# Mutating a minibinder against eukaryotic translation initiation factor 6

Target, eukaryotic translation initiation factor 6: MAVRAQFENSNEVGVFANLTNSYCLVAIGASENFYSIFESELADLIPIARCTIAGTRIVGRLTSGNKNGLLVPTSTTDQELLHLRNTLPDGVKVERIEERLSALGNVVCSNDHVALVHPDLERETEEIIADTLGVEVFRQTIAGNVLTGSYMALSNSGGIVHPKTSVQDQDELSSLLQVPLVAGSVNRGSPVVGAGMVVNDWLAVTGMDTTATELSVIESVFRLGEGGPGGLDAKMNANKESIVESFY

Starting minibinder, 67 residues: MEKDAEEKARRLYRRMKAEGGSALEFVKTVDPELLETLFEEYGFPPFTSPELQADAFQAIARQWGLI

The site is mostly loops, including target A54 to I58, T74, S75, T77, E99 to A103 and L147. Target helices add V15, F16, L62, N106 and V107. The binder meets this surface mainly through the end of helix 3, the following loop and helix 4.

All structures and binding effects here are computed predictions, not experimental measurements. Each round mutates the incumbent, the best design so far, and mutations carry forward only when a variant replaces it.

## Round 1: E41Y/F44D/Q58L

In the E41Y/F44D/Q58L variant, predicted binding is far weaker than in the starting design. Originally, binder E41 forms a salt bridge with target R100, binder F44 rests against target I58, L62 and A103, and binder Q58 hydrogen-bonds to the target backbone at A54 and G55. The variant cannot be placed reliably. Putting aspartate on a hydrophobic patch is plausibly costly, but no mutation is isolated.

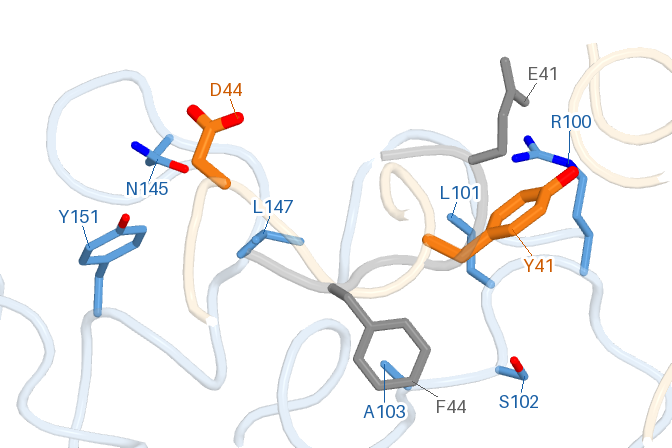
F44D and E41Y overlaid on the earlier pose near target R100, A103 and L147, with old side chains gray, new ones orange and target residues blue. In every panel, a dashed line is a polar contact in that particular model; the discussion ignores those that don't recur across predictions.

## Round 2: E40F/F44V/A56M

For E40F/F44V/A56M, predicted binding deteriorates sharply relative to the incumbent. In the binder loop, the smaller V44 only grazes the target, while M56 in helix 4 takes over the patch F44 covered. Binder position 40 still just brushes target L101. Hydrogen bonds from binder Y42 to target S102 and binder Q58 to target A54 disappear, suggesting that filling the patch from another position disturbs the fit.

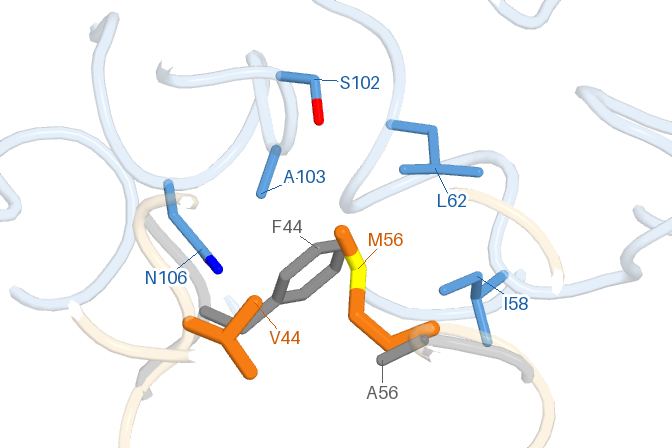
F44V and A56M beside target I58, L62 and A103.

## Round 3: Y42E/G43Q/Q58Y

When Y42E/G43Q/Q58Y is introduced, modelled binding declines steeply. In the incumbent, binder Y42 in helix 3 pairs its backbone with that of target S102 and A103, and the backbone of binder G43 bonds to target N106. Changing both along with Q58 leaves no dependable pose, so contacts cannot assign the loss.

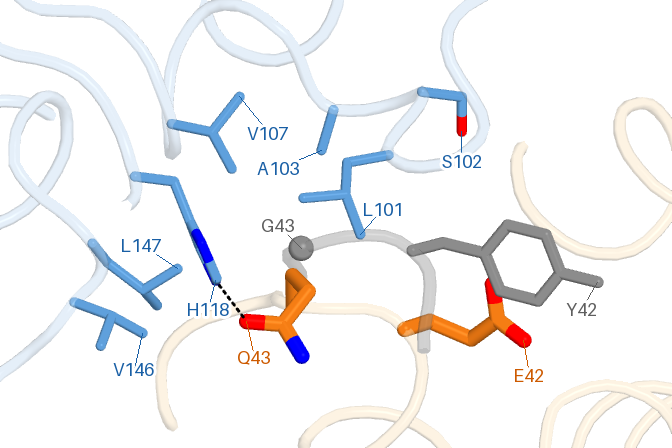
G43Q and Y42E near target L101, S102, A103 and V107.

## Round 4: E40L/E41L/D55N

In the E40L/E41L/D55N variant, the computed interaction is much weaker than in the incumbent. Binder N55, in helix 4, still lies against target T56 and I58 but lacks aspartate's salt bridge to target R57. Binder L41 loses the bridge to target R100 while keeping its backbone bond, and L40 remains peripheral. Lost charge pairing is a likely cause, though this round cannot separate the bridges.

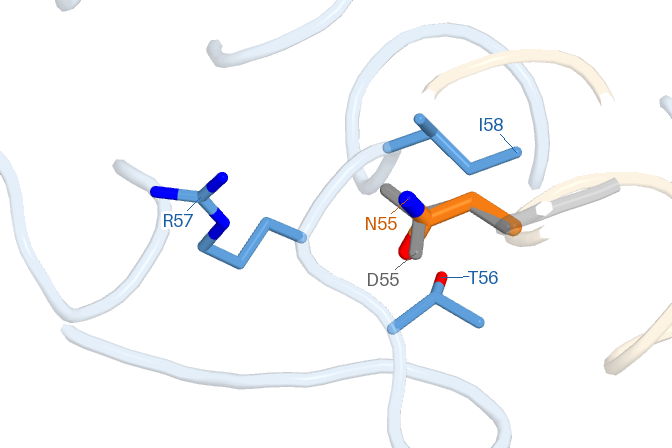
D55N beside target T56, R57 and I58.

## Round 5: E2Q/D55Q/Q63H

For E2Q/D55Q/Q63H, expected binding deteriorates greatly. E2Q removes a like charge near target E122, while D55Q exchanges the salt bridge with target R57 for a bond to its backbone. Binder H63 bonds to target T74, abandoning glutamine's partners, target R100 and S102. Binder Q58 also loses its bond to target A54. Disruption along helix 4 seems to outweigh any relief of repulsion.

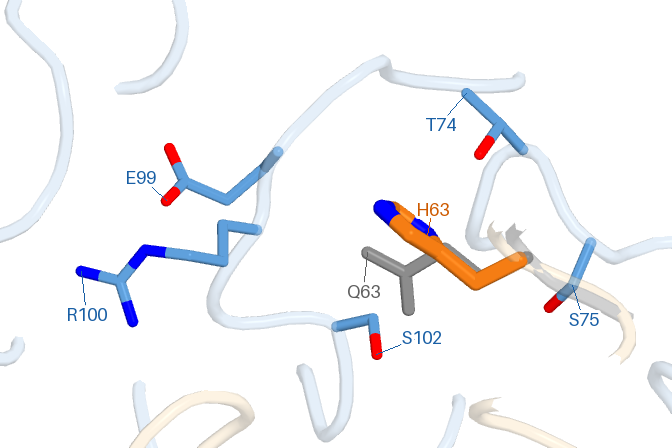
Q63H among target T74, R100 and S102.

## Round 6: A59S/R62A

When A59S/R62A enters helix 4, predicted binding declines sharply. Binder S59 still contacts target L62, but brings a hydroxyl to a nonpolar neighbour. Shortening binder R62 removes its hydrogen bond to target A54 and nearly all its packing on target A54, S75 and T77. Either could hurt. At target R100, a salt bridge from binder E6 appears and the backbone bond from binder E41 goes.

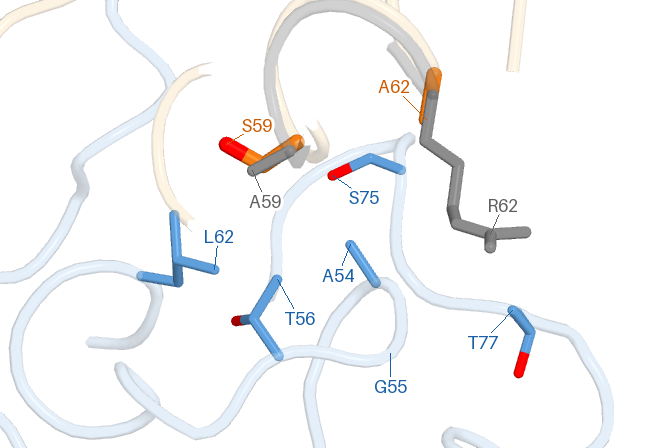
R62A and A59S near target A54, L62, S75 and T77.

## Round 7: M16Y/E41L/Q58L

In the M16Y/E41L/Q58L variant, modelled binding is weaker than in the incumbent. Binder position 16 makes no lasting contact either way, and E41L again removes the bridge to target R100. Binder L58 has no amide to bond with the backbone of target A54 and G55, and scarcely reaches target T56. A new bond from binder Q63 to target E99 apparently fails to compensate.

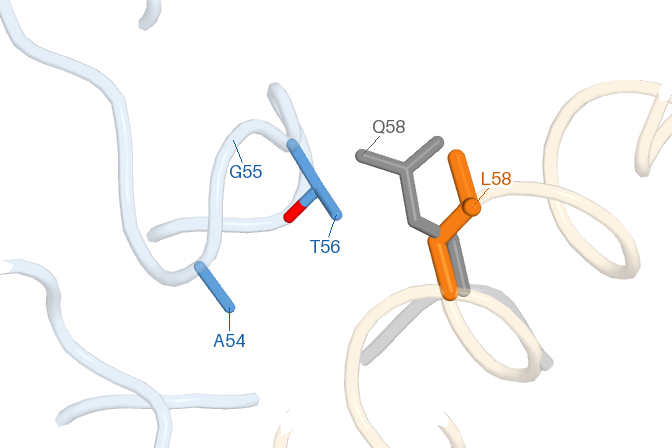
Q58L beside target A54, G55 and T56.

## Round 8: M1E/P45M/R62N

For M1E/P45M/R62N, predicted binding persists about unchanged, and the incumbent stays. Binder position 1 remains off the interface, while loop position 45 moves its packing from target L147 to R61. Binder N62 retains the bond to target A54 without arginine's packing, and binder L66 now meets target S75. These gains may offset the losses, which include binder Q58's hydrogen bonds and binder D55's contact with target T56.

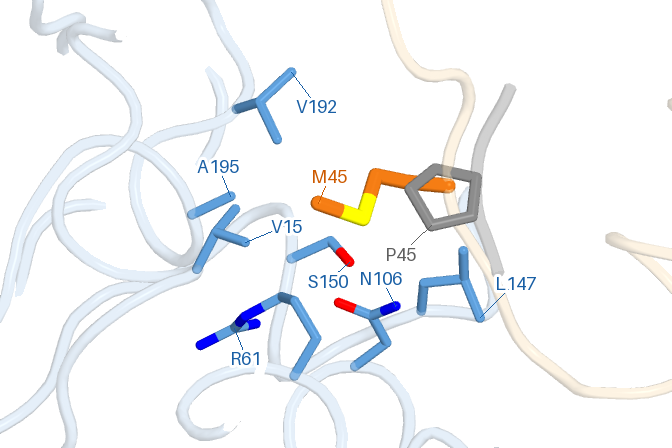
P45M near target R61, N106 and L147.

## Round 9: A5W/G43T

When A5W/G43T is introduced, computed binding declines. A5W, in helix 1, ends alanine's contact with target R100. Binder T43 keeps the backbone bond to target N106 and adds packing against target L101, V107 and L147. However, neighbouring binder Y42 loses its packing on target R100 and its backbone pairing with S102 and A103. A side chain at 43 may push this segment out of register.

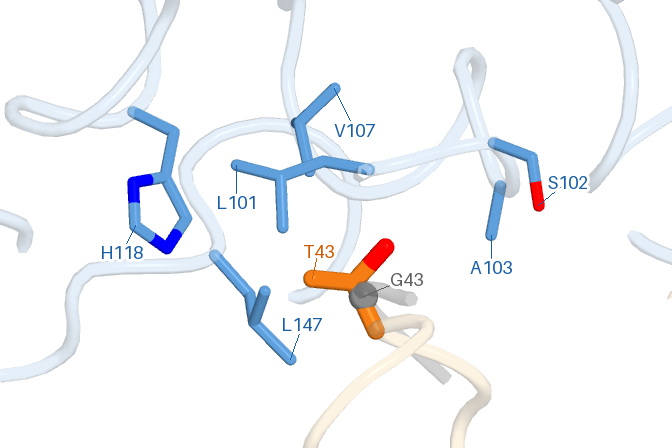
G43T among target L101, V107 and L147.

## Round 10: M1Q/E2T/G43W

In the M1Q/E2T/G43W variant, predicted binding is far weaker than in the incumbent. Neither new N-terminal residue holds onto the target. Binder W43 spreads across target L101, V107, H118 and L147, but backbone bonds from binder E41 to target R100 and binder Y42 to target S102 vanish. Again, extra hydrophobic contact looks like a poor trade for a close backbone fit.

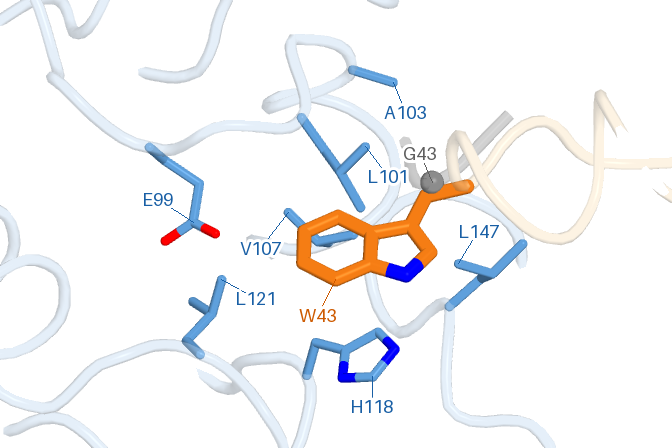
G43W among target L101, V107, H118 and L147.

## Round 11: E40S/E41L

For E40S/E41L, expected binding stays roughly level, and the mutations are not kept. Binder S40 skims target L101 as glutamate did, while binder L41 gives up both the salt bridge and the backbone bond to target R100. That bridge thus seems dispensable, which points toward D55N in round 4 and Q58L in round 7.

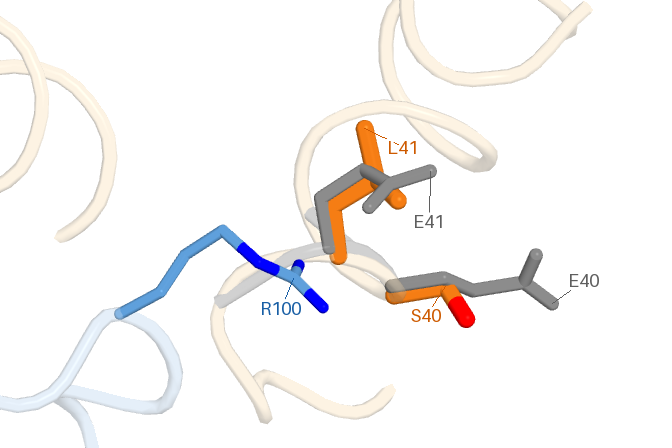
E41L and E40S beside target R100.

## Round 12: M1S/E25D/Q53N

When M1S/E25D/Q53N is introduced, predicted binding improves, and the variant becomes the incumbent. These binder positions, at the N-terminus and in helices 2 and 4, have no persistent target contact before or after. Target R100 gains a salt bridge with binder E6 and loses its bond to the backbone of binder E41. The same exchange occurs in round 6, so the contacts do not explain the gain.

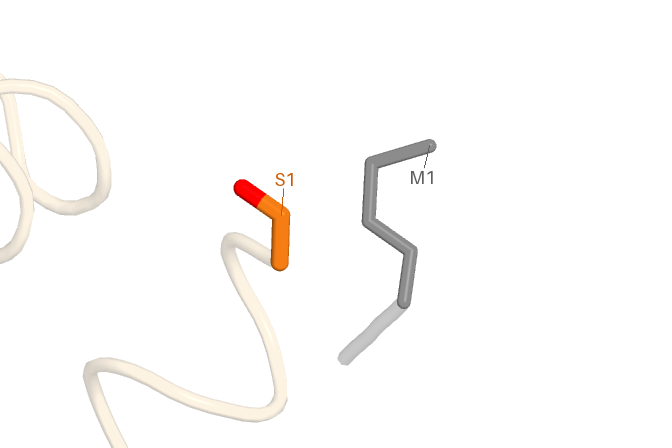
M1S, with the old binder overlaid on the new pose and no target residue near enough to draw.

## Round 13: Y42K/P45T/R62L

In the Y42K/P45T/R62L variant, modelled binding is stronger than in the incumbent, and all three mutations carry forward. Binder K42 drops the ring's packing on target R100 but preserves backbone pairing with target S102 and A103. Binder T45, like the incumbent's proline, only brushes target N106 and L147. Binder L62 lies against target A54 and S75 without a hydrogen bond. The salt bridges to target R100 also go, as does binder F44's packing on target I58, while binder E41 regains its backbone bond. The source of the improvement is unclear.

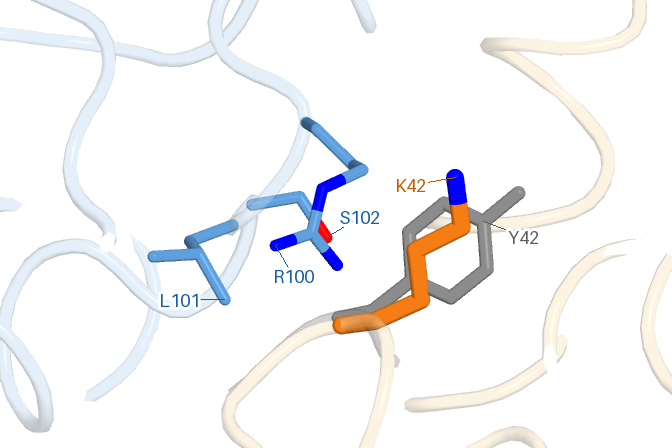
Y42K beside target R100, L101 and S102.

## Round 14: F47M/Q58L

For F47M/Q58L, computed binding deteriorates severely. In the binder loop, F47 sits against target V15, whereas methionine makes only glancing contacts. Q58L again removes the hydrogen bond to target A54 and loosens contact with target T56. Both the ring and the amide may matter, but their effects are not separated.

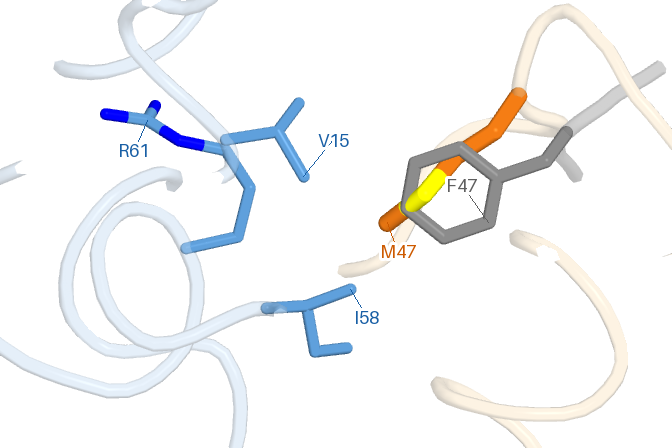
F47M near target V15, I58 and R61.

## Round 15: E41I/L62R

When E41I/L62R is introduced, predicted binding improves, giving a new incumbent. Binder I41 keeps the backbone bond to target R100, which requires no acidic side chain. The restored binder R62 recovers its hydrogen bond to target A54 while packing on A54 and S75, and binder F44 gains contact with target S102. Arginine's long stem and polar tip plausibly suit this spot, though I41 may share the credit.

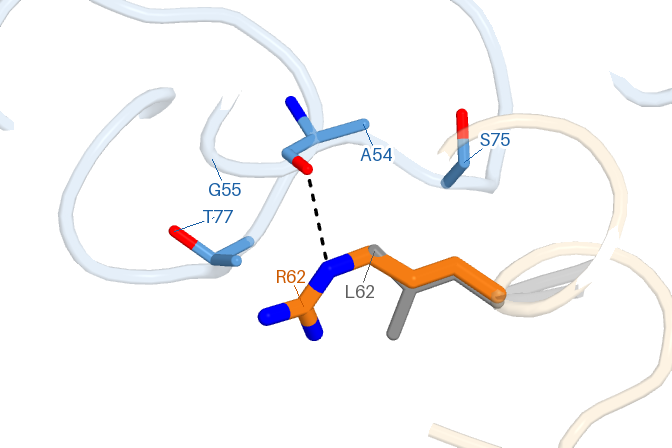
Binder L62R near target A54, G55, S75 and T77.

## The resulting design

The best design comes from round 15 and is predicted to bind far better than the start, with a confidently modelled interface. It carries M1S/E25D/E41I/Y42K/P45T/Q53N.

Final sequence: SEKDAEEKARRLYRRMKAEGGSALDFVKTVDPELLETLFEIKGFTPFTSPELNADAFQAIARQWGLI

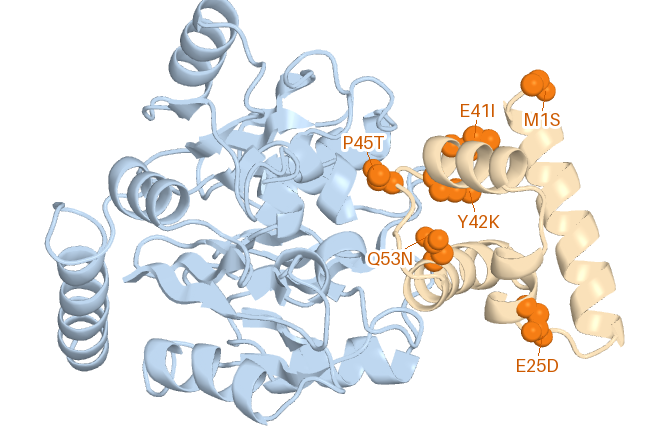
The final complex, with the target pale blue, the binder pale orange and side chains that differ from the start as orange spheres.

## What this target wants

Because mutations come in groups, preferences at single positions remain inferences. The predictions favor close backbone pairing between binder position 42 and target S102 and A103, which tyrosine or lysine can support, followed by glycine at 43. They favor phenylalanines at binder 44 and 47, covering target L62 and A103 and target V15 respectively. Binder L52, never varied, covers target F16.

Further along helix 4, they favor aspartate at 55 for target R57, glutamine at 58 for the target backbone at A54, alanine at 59 against target L62, and glutamine at 63 for target S102. Binder position 62 should reach target A54, as arginine, leucine and asparagine do. Salt bridges to target R100 appear optional.

The predictions argue against bulk at binder 43, small or charged residues at 44, neutralizing 55, leucine at 58, and added packing that costs the backbone pairing.